User: The target is a DNA mimic protein DMP19 C-terminal domain-containing protein from Bacillales: MKYKMRIEDLGTKEDIWNAVISAMCEYTFPTENEIANDTYMVYSYYSELESGGHEGLLNGFSWYIEEVGIVHYLQELTSNLKRIGAIDYSKIVKEYVGELWGLFQALENGEVDEEEFYEVVKKADSKYENLNGKLGELLENYFVIIYRDLIDIEG

The starting design is a 63-residue minibinder: MKKLSRRERRKALYETFGDVLREYRAGRITAAEFRALVLENAPNPELADEEFLKGFKPLVRKR

Modelled complex:
């Protein structure tokens, strides 16, 4: 079921950005809608990295990673980042998120120190920050392309 | 009264208040409303810590 809006509420790219954010907030991932699933992957990476960092990503997606496996999750996330032109972000995910997932689980079992986990989190988050907000620009361009597939425009 | 580590606080926030966090990120509730909801409903008052919650920000853009 698509998020519903009126065309007069979608007049600027900022309107489209806010509309897609709102639709993704209510989205129950996953569904049969491939574009919504793909958008949710990159939206959720951006959402977590803009606040909680890679730790937040693992907290938010541990349920999914446990269900589909870390290899499948990494392939899905990196391919969707590449699709929107976020190549440097896909490299961060490839370099760190598998290791971070292993450390995240080891922490739950008391097998490693928190310092070991947070040392790698800091490195990954620093790499993200050094890209200077480019992901937001890439998502803005992507949202303008796909918003009609996520939003039921009435009127 | 046990203190939660940084990791325990973040994990508890996602487990208990994930839906509220999504509403805040979408701009449907204000930062004050977000904090008030966490304060009113948190099993541990450390989850309502203002400095902790400031680490989460809305994704919506102002016009």
């Amino acid at each position: 079921m698509k998020y519903k809006m009126r065309i007069e509420d979608l007049g600027t790219k900022e309107d489209i950005w806010n509309a897609v954010i709102s639709a993704m907030c209510e989205y129950t991932f996953p569904t049969e809608n491939e574009i919504a699933n793909d958008t949710y992957m990159v939206y959720s990476y951006y959402s977590e990295l803009e606040s909680g960092g890679h730790e937040g990503l693992l907290n938010g997606f541990s349920w999914y990673i446990e269900e589909v496996g870390i290899v499948h999750y990494l392939q899905e996330l990196t391919s969707n980042l590449k699709r929107i032109g976020a190549i440097d972000y896909s490299k961060i995910v490839k370099e760190y998120v598998g290791e971070l997932w292993g450390l995240f689980q080891a922490l739950e079992n008391g097998e490693v120190d928190e310092e070991e986990f947070y040392e790698v989190v800091k490195k990954a988050d620093s790499k993200y920050e050094n890209l200077n907000g480019k992901l937001g620009e890439l998502l803005e361009n992507y949202f303008v392309i796909i918003y009609r597939d996520l939003i039921d425009i009435e009127g | 009264m046990k203190k939660l580590s940084r990791r325990e606080r973040r994990k508890a926030l996602y487990e208990t208040f994930g839906d509220v966090l999504r509403e805040y990120r979408a701009g449907r509730i204000t930062a004050a409303e977000f904090r008030a909801l966490v304060l009113e409903n948190a099993p541990n008052p450390e989850l309502a810590d203002e400095e902790f919650l400031k680490g989460f920000k809305p994704l919506v853009r102002k016009r």

Where do they meet?

Model: On a mostly helical, acidic face of the target. The binder's first helix pairs basic side chains with target Glu48, Glu55 and Glu108, while its tail lies along target Trp17, Asn18 and Tyr46. All structures and outcomes here are a model's predictions, plausible but never measured.

User: Starting from that baseline, does p.Arg25Tyr with p.Arg63Tyr in the binder sacrifice binding strength?

Model: Yes, predicted strength falls sharply. Binder Arg25 forms a salt bridge with target Glu48 and a hydrogen bond with Ser51, and binder Arg63 pairs with target Asp15. The variant has no reliable placement, but losing both charges probably hurts.

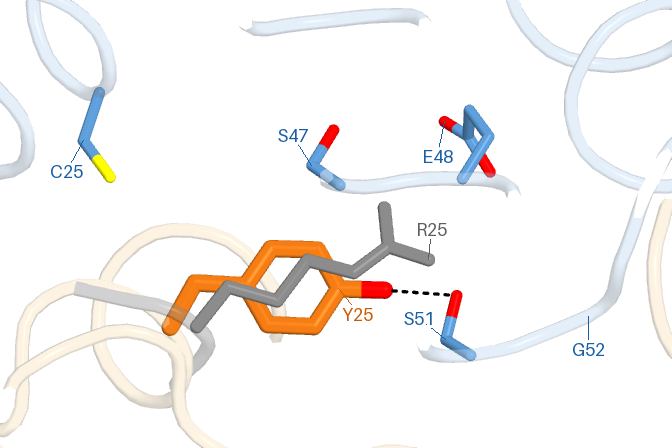
Binder p.Arg25Tyr, with the old side chain gray, the new one orange, and target residues including Glu48 and Ser51 blue. Throughout, dashed lines are the polar contacts of just the one model drawn; the text follows the consensus of the predictions, so the two can differ.

User: After p.Lys57Asn and p.Arg61Met, does the binder attach better?

Model: No, it is predicted to attach less well, and its position becomes uncertain. In the baseline's tail, Lys57 only grazes the target, whereas Arg61 rests on target Trp17 and pairs with Glu140. Methionine cannot make that salt bridge, which may be the larger cost.

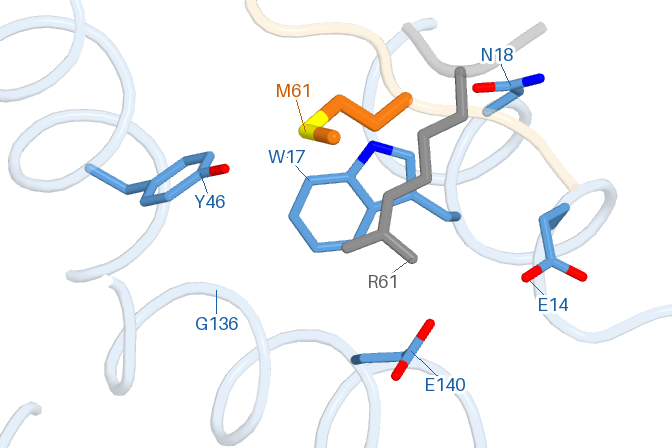
Binder p.Arg61Met, laid onto the earlier pose, with target Trp17, Asn18 and Glu140.

User: If we swap in p.Tyr14Gln and p.Glu23Asp, does it hold on any differently?

Model: Yes, it loses much of its modelled hold. In the binder's first helix, Tyr14 hydrogen-bonds to target Glu48 and covers Gly56, Asn59 and Gly60, while binder Glu23 just brushes target Cys25. The new contacts are uncertain, but glycines leave a shallow surface that plausibly suits a flat ring.

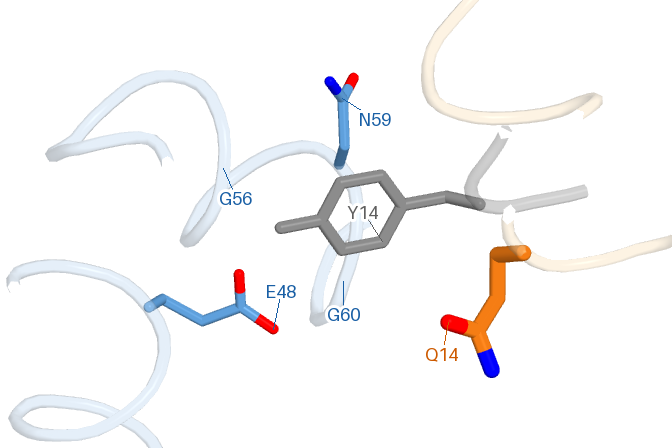
Binder p.Tyr14Gln with target Glu48, Gly56, Asn59 and Gly60.

User: Does p.Leu59Tyr sacrifice strength?

Model: Yes, a great deal, by prediction. Binder Leu59 nestles among target Ile21, Tyr43, Tyr46 and Ser47, with its backbone bonded to Trp17. Tyrosine yields no dependable arrangement and may be too large and polar for this pocket.

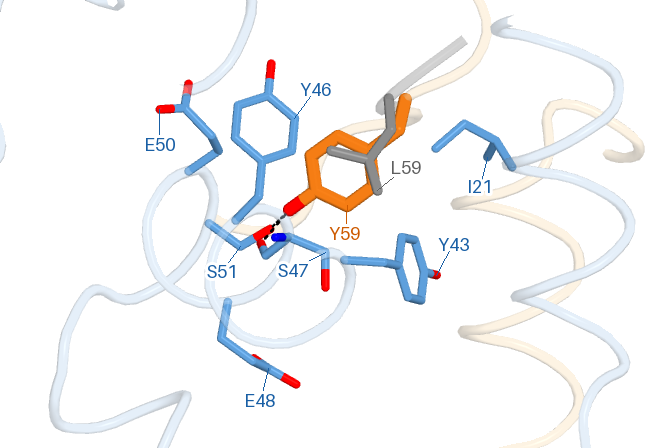
Binder p.Leu59Tyr with target Ile21, Tyr43, Tyr46 and Ser47.

User: Does it attach better with p.Leu59Phe?

Model: No, computed attachment is weaker, though the drop is smaller than with tyrosine. The placement is again unclear. Phenylalanine lacks the hydroxyl, so the ring itself seems a poorer fit than branched leucine.

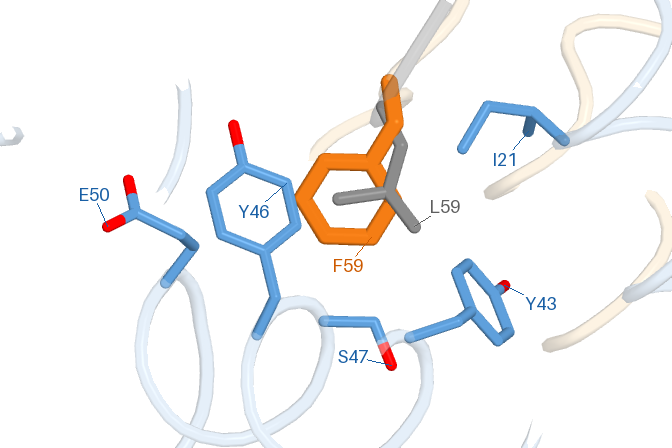
Binder p.Leu59Phe with target Ile21, Tyr43 and Tyr46.

User: Does p.Arg25Ser alone change the hold?

Model: Yes, it is expected to lose hold. The new contacts cannot be assigned, but short, neutral serine cannot replace the salt bridge to target Glu48. This step suggests binder Arg25 matters in itself. The baseline is still the starting design.

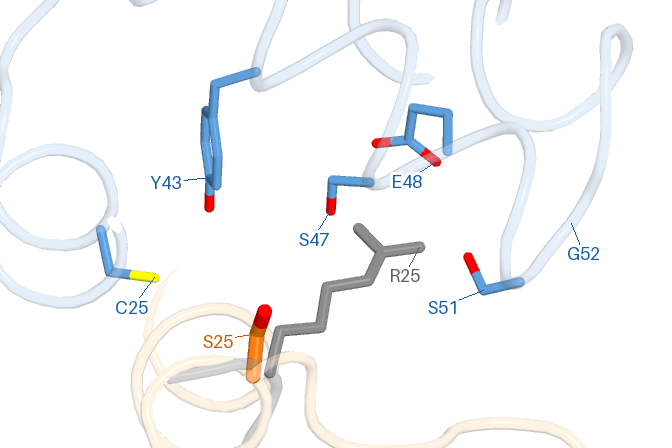
Binder p.Arg25Ser with target Ser47, Glu48 and Ser51.

User: Do p.Glu23Gln and p.Phe56Leu sacrifice strength?

Model: No, predicted strength improves, and both enter the baseline. Binder Gln23 still brushes target Cys25, and Leu56, in the binder's tail, touches target Ser51 more lightly than phenylalanine. Elsewhere, binder Arg7 gains packing against target Glu114, and binder Arg25 a hydrogen bond to target Ser47. Removing a negative charge near an acidic target may help, though neither swap is tested alone.

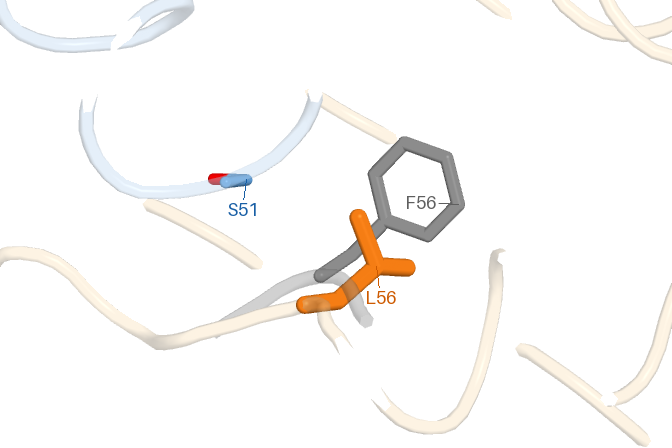
Binder p.Phe56Leu with target Ser51.

User: After p.Arg7Lys and p.Phe52Pro, does it attach better?

Model: No, far less well in the model. Binder Arg7 lies against target Leu107, Glu114 and Tyr118, whereas lysine lies against just Glu108. In the binder's third helix, replacing Phe52 removes a faint contact with target Gly52. Lost arginine packing, a helix distorted by proline, or both could be responsible.

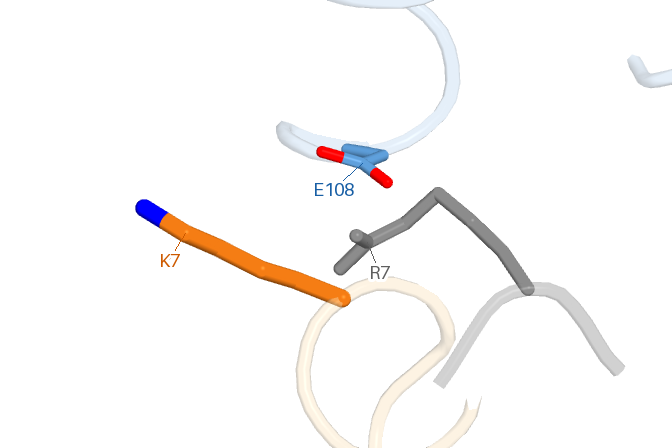
Binder p.Arg7Lys with target Glu108, the old binder laid onto the new pose.

User: With p.Arg6Lys and p.Lys57Arg, does it hold on differently?

Model: Not really; the predicted hold is about the same, and the baseline stays. Binder Lys6 leans on target Tyr118 as arginine does, and binder position 57 goes from grazing target Glu50 and Ser51 to a backbone hydrogen bond with Ser51. Both swaps preserve charge, perhaps explaining the tolerance.

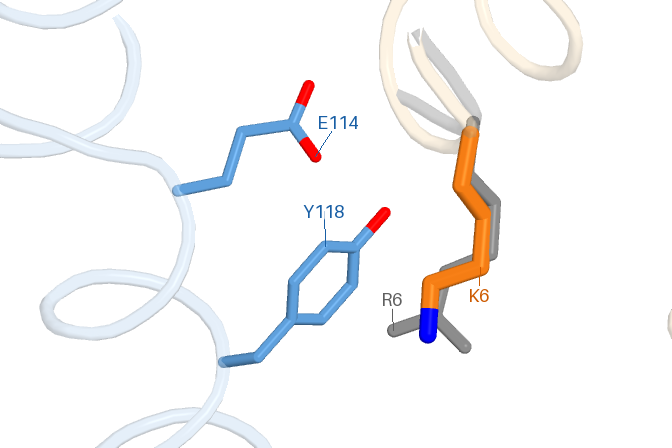
Binder p.Arg6Lys with target Glu114 and Tyr118.

User: Do p.Ala26Leu and p.Arg28Thr cost strength?

Model: Yes, the computed loss is large. Binder Ala26 sits against target Cys25, and binder Arg28, in the following loop, pairs with target Glu26. No trustworthy arrangement emerges for the variant; leucine may crowd its neighbor, while threonine gives up the charge.

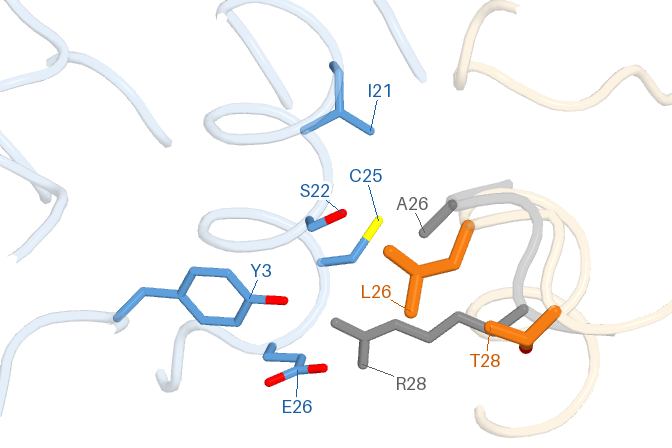
Binder p.Ala26Leu and p.Arg28Thr with target Ile21, Cys25 and Glu26.

User: Does p.Leu56Tyr make it attach better?

Model: Yes, it is predicted to attach better, and Tyr56 joins the baseline. Like leucine, it only skims target Ser51, so its own contacts don't explain the gain. Elsewhere, binder Arg10 gains a hydrogen bond to target Tyr118 and binder Arg28 one to the target's Ser22 backbone, while binder Ser5 and Arg6 lose contacts.

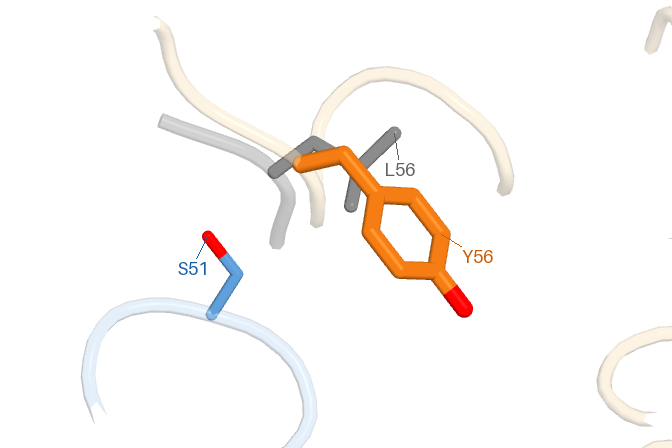
Binder p.Leu56Tyr with target Ser51.

User: On this baseline, does p.Leu59Phe alter the hold?

Model: Yes, the modelled hold weakens. The backbone bond to target Trp17 and packing against Tyr46 and Ser47 survive, but the ring trades target Ile21 and Tyr43 for Glu50. That again suggests a poorer fit to the hydrophobic pocket.

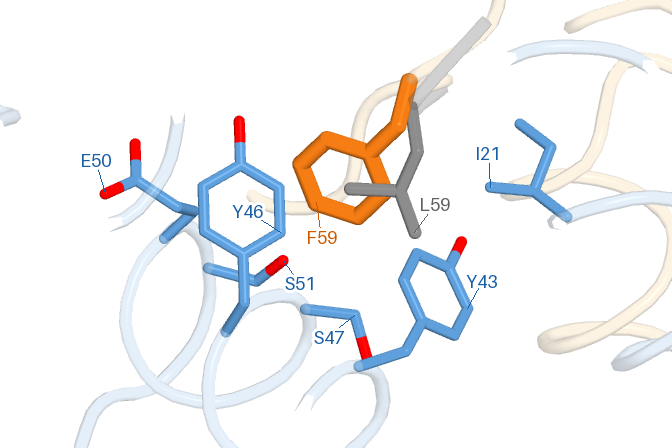
Binder p.Leu59Phe with target Ile21, Tyr43, Tyr46 and Glu50.

User: Does p.Leu59Tyr with p.Arg61Gln sacrifice strength?

Model: Yes, predicted strength drops steeply. Binder Tyr59 hydrogen-bonds to target Tyr43 but loses the backbone bond to Trp17. Binder Gln61 merely rests against target Asn18, without arginine's backbone bond there, its Trp17 packing or its Glu140 salt bridge. Both swaps plausibly loosen the tail.

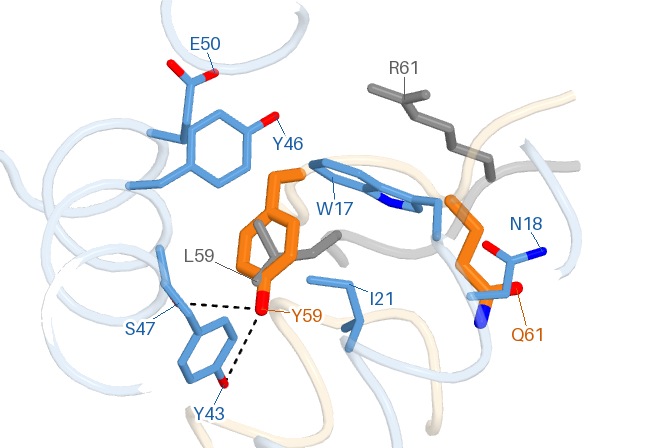
Binder p.Leu59Tyr and p.Arg61Gln with target Trp17, Asn18 and Tyr43.

User: After p.Ser5Thr and p.Arg28Lys, does it attach better?

Model: Yes, computed attachment improves, and the baseline takes both. Binder Thr5, like serine, hardly meets target Glu114. Binder Lys28 keeps the salt bridge to target Glu26, bonds to Tyr3, and packs against Ser22 instead of bonding to its backbone. Binder Lys57 also gains a salt bridge to target Glu50, although binder Leu59 loses target Ile21. Lysine may fit this spot better, but the credit cannot be divided.

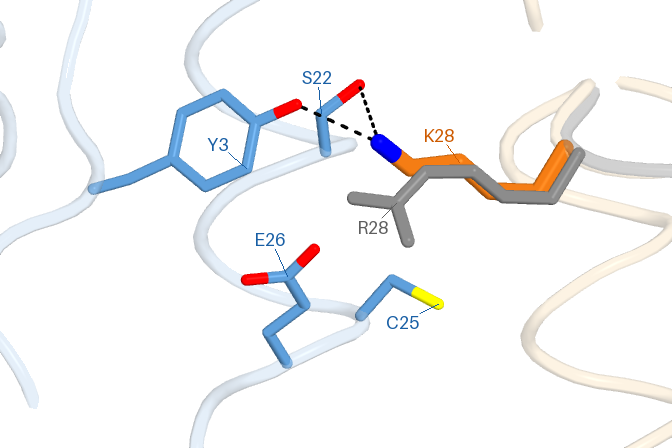
Binder p.Arg28Lys with target Tyr3, Ser22 and Glu26.

User: If we swap in p.Arg7His and p.Leu59Phe, does the hold change?

Model: Yes, it is expected to loosen. Binder His7 packs against target Phe104, Leu107 and Glu108 and makes backbone hydrogen bonds, but lacks arginine's salt bridges to Glu108 and Glu114. Binder Phe59 loses target Tyr43. Since that swap is unfavorable alone, histidine's share is unclear.

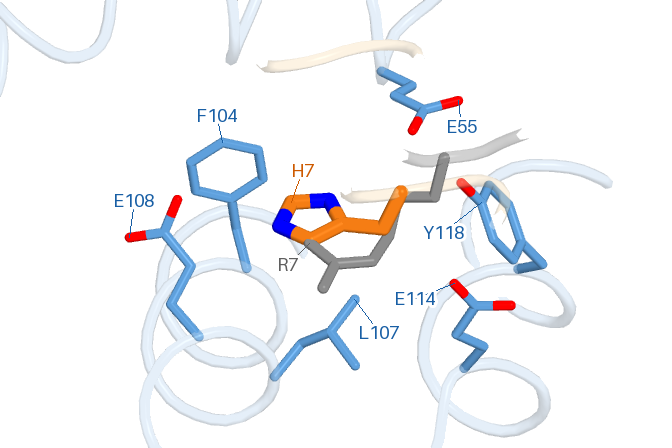
Binder p.Arg7His with target Phe104, Leu107, Glu108 and Glu114.

User: Do p.Arg25Thr and p.Lys57Gln sacrifice strength?

Model: Yes, heavily, in the prediction. Binder Thr25 scarcely reaches target Ser47 and loses arginine's links to Glu48 and Ser51. Binder Gln57 exchanges the salt bridge to target Glu50 for a backbone bond to Ser51. Taking positive partners from both glutamates probably accounts for the loss.

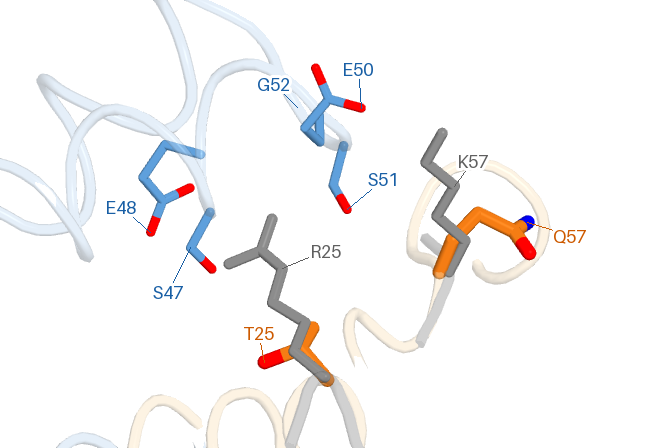
Binder p.Arg25Thr and p.Lys57Gln with target Glu48, Glu50 and Ser51.

User: Does it attach better after p.Gly55Ile?

Model: No, it is predicted to attach less well. Either residue, in the binder's third helix, only brushes target Ser51, so direct contacts offer no explanation. Others shift: binder Arg10 loses its bond to target Tyr118, while binder Thr5 gains one to target Glu114.

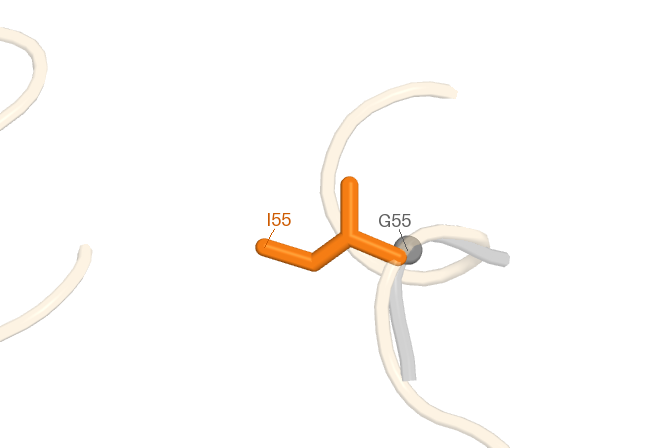
Binder p.Gly55Ile, with no target residue close enough to draw.

User: Which design comes out best overall?

Model: The baseline carrying p.Ser5Thr, p.Glu23Gln, p.Arg28Lys and p.Phe56Tyr. It is predicted to bind far better than the start, with a confidently modelled interface: MKKLTRRERRKALYETFGDVLRQYRAGKITAAEFRALVLENAPNPELADEEFLKGYKPLVRKR

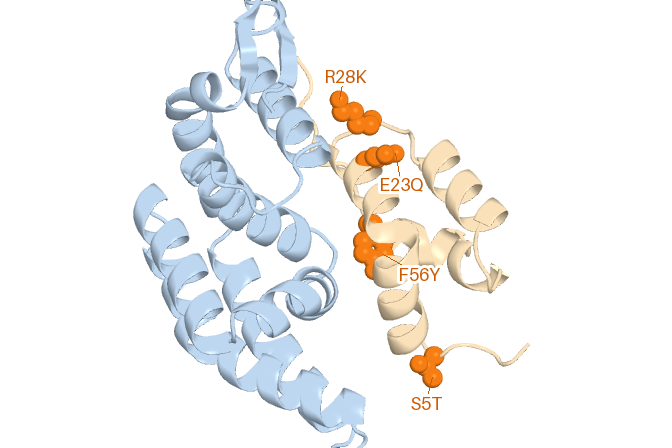
The final complex, with the target pale blue, the binder pale orange, and side chains that differ from the start as orange spheres.

User: What does this target want from a binder?

Model: The predictions favor long, positive side chains facing its acidic residues. The clearest case is binder Arg25 against target Glu48. Binder Arg7, Lys28, Lys57, Arg61 and Arg63 also form salt bridges, though their evidence comes from paired swaps, and the case for binder Arg10 and Lys11 rests on contacts alone.

Between the charges, the predictions favor a close fit: leucine at binder position 59 beside target Tyr43 and Tyr46 and, less certainly, tyrosine at binder position 14 over the target's glycines and small alanine at binder position 26. At the binder's margins, they prefer Tyr56 to leucine, Gly55 to isoleucine, and possibly neutral Gln23 to an acid.

They argue against aromatic rings at binder position 59, neutral replacements for the salt-bridging residues and, tentatively, proline in the third helix.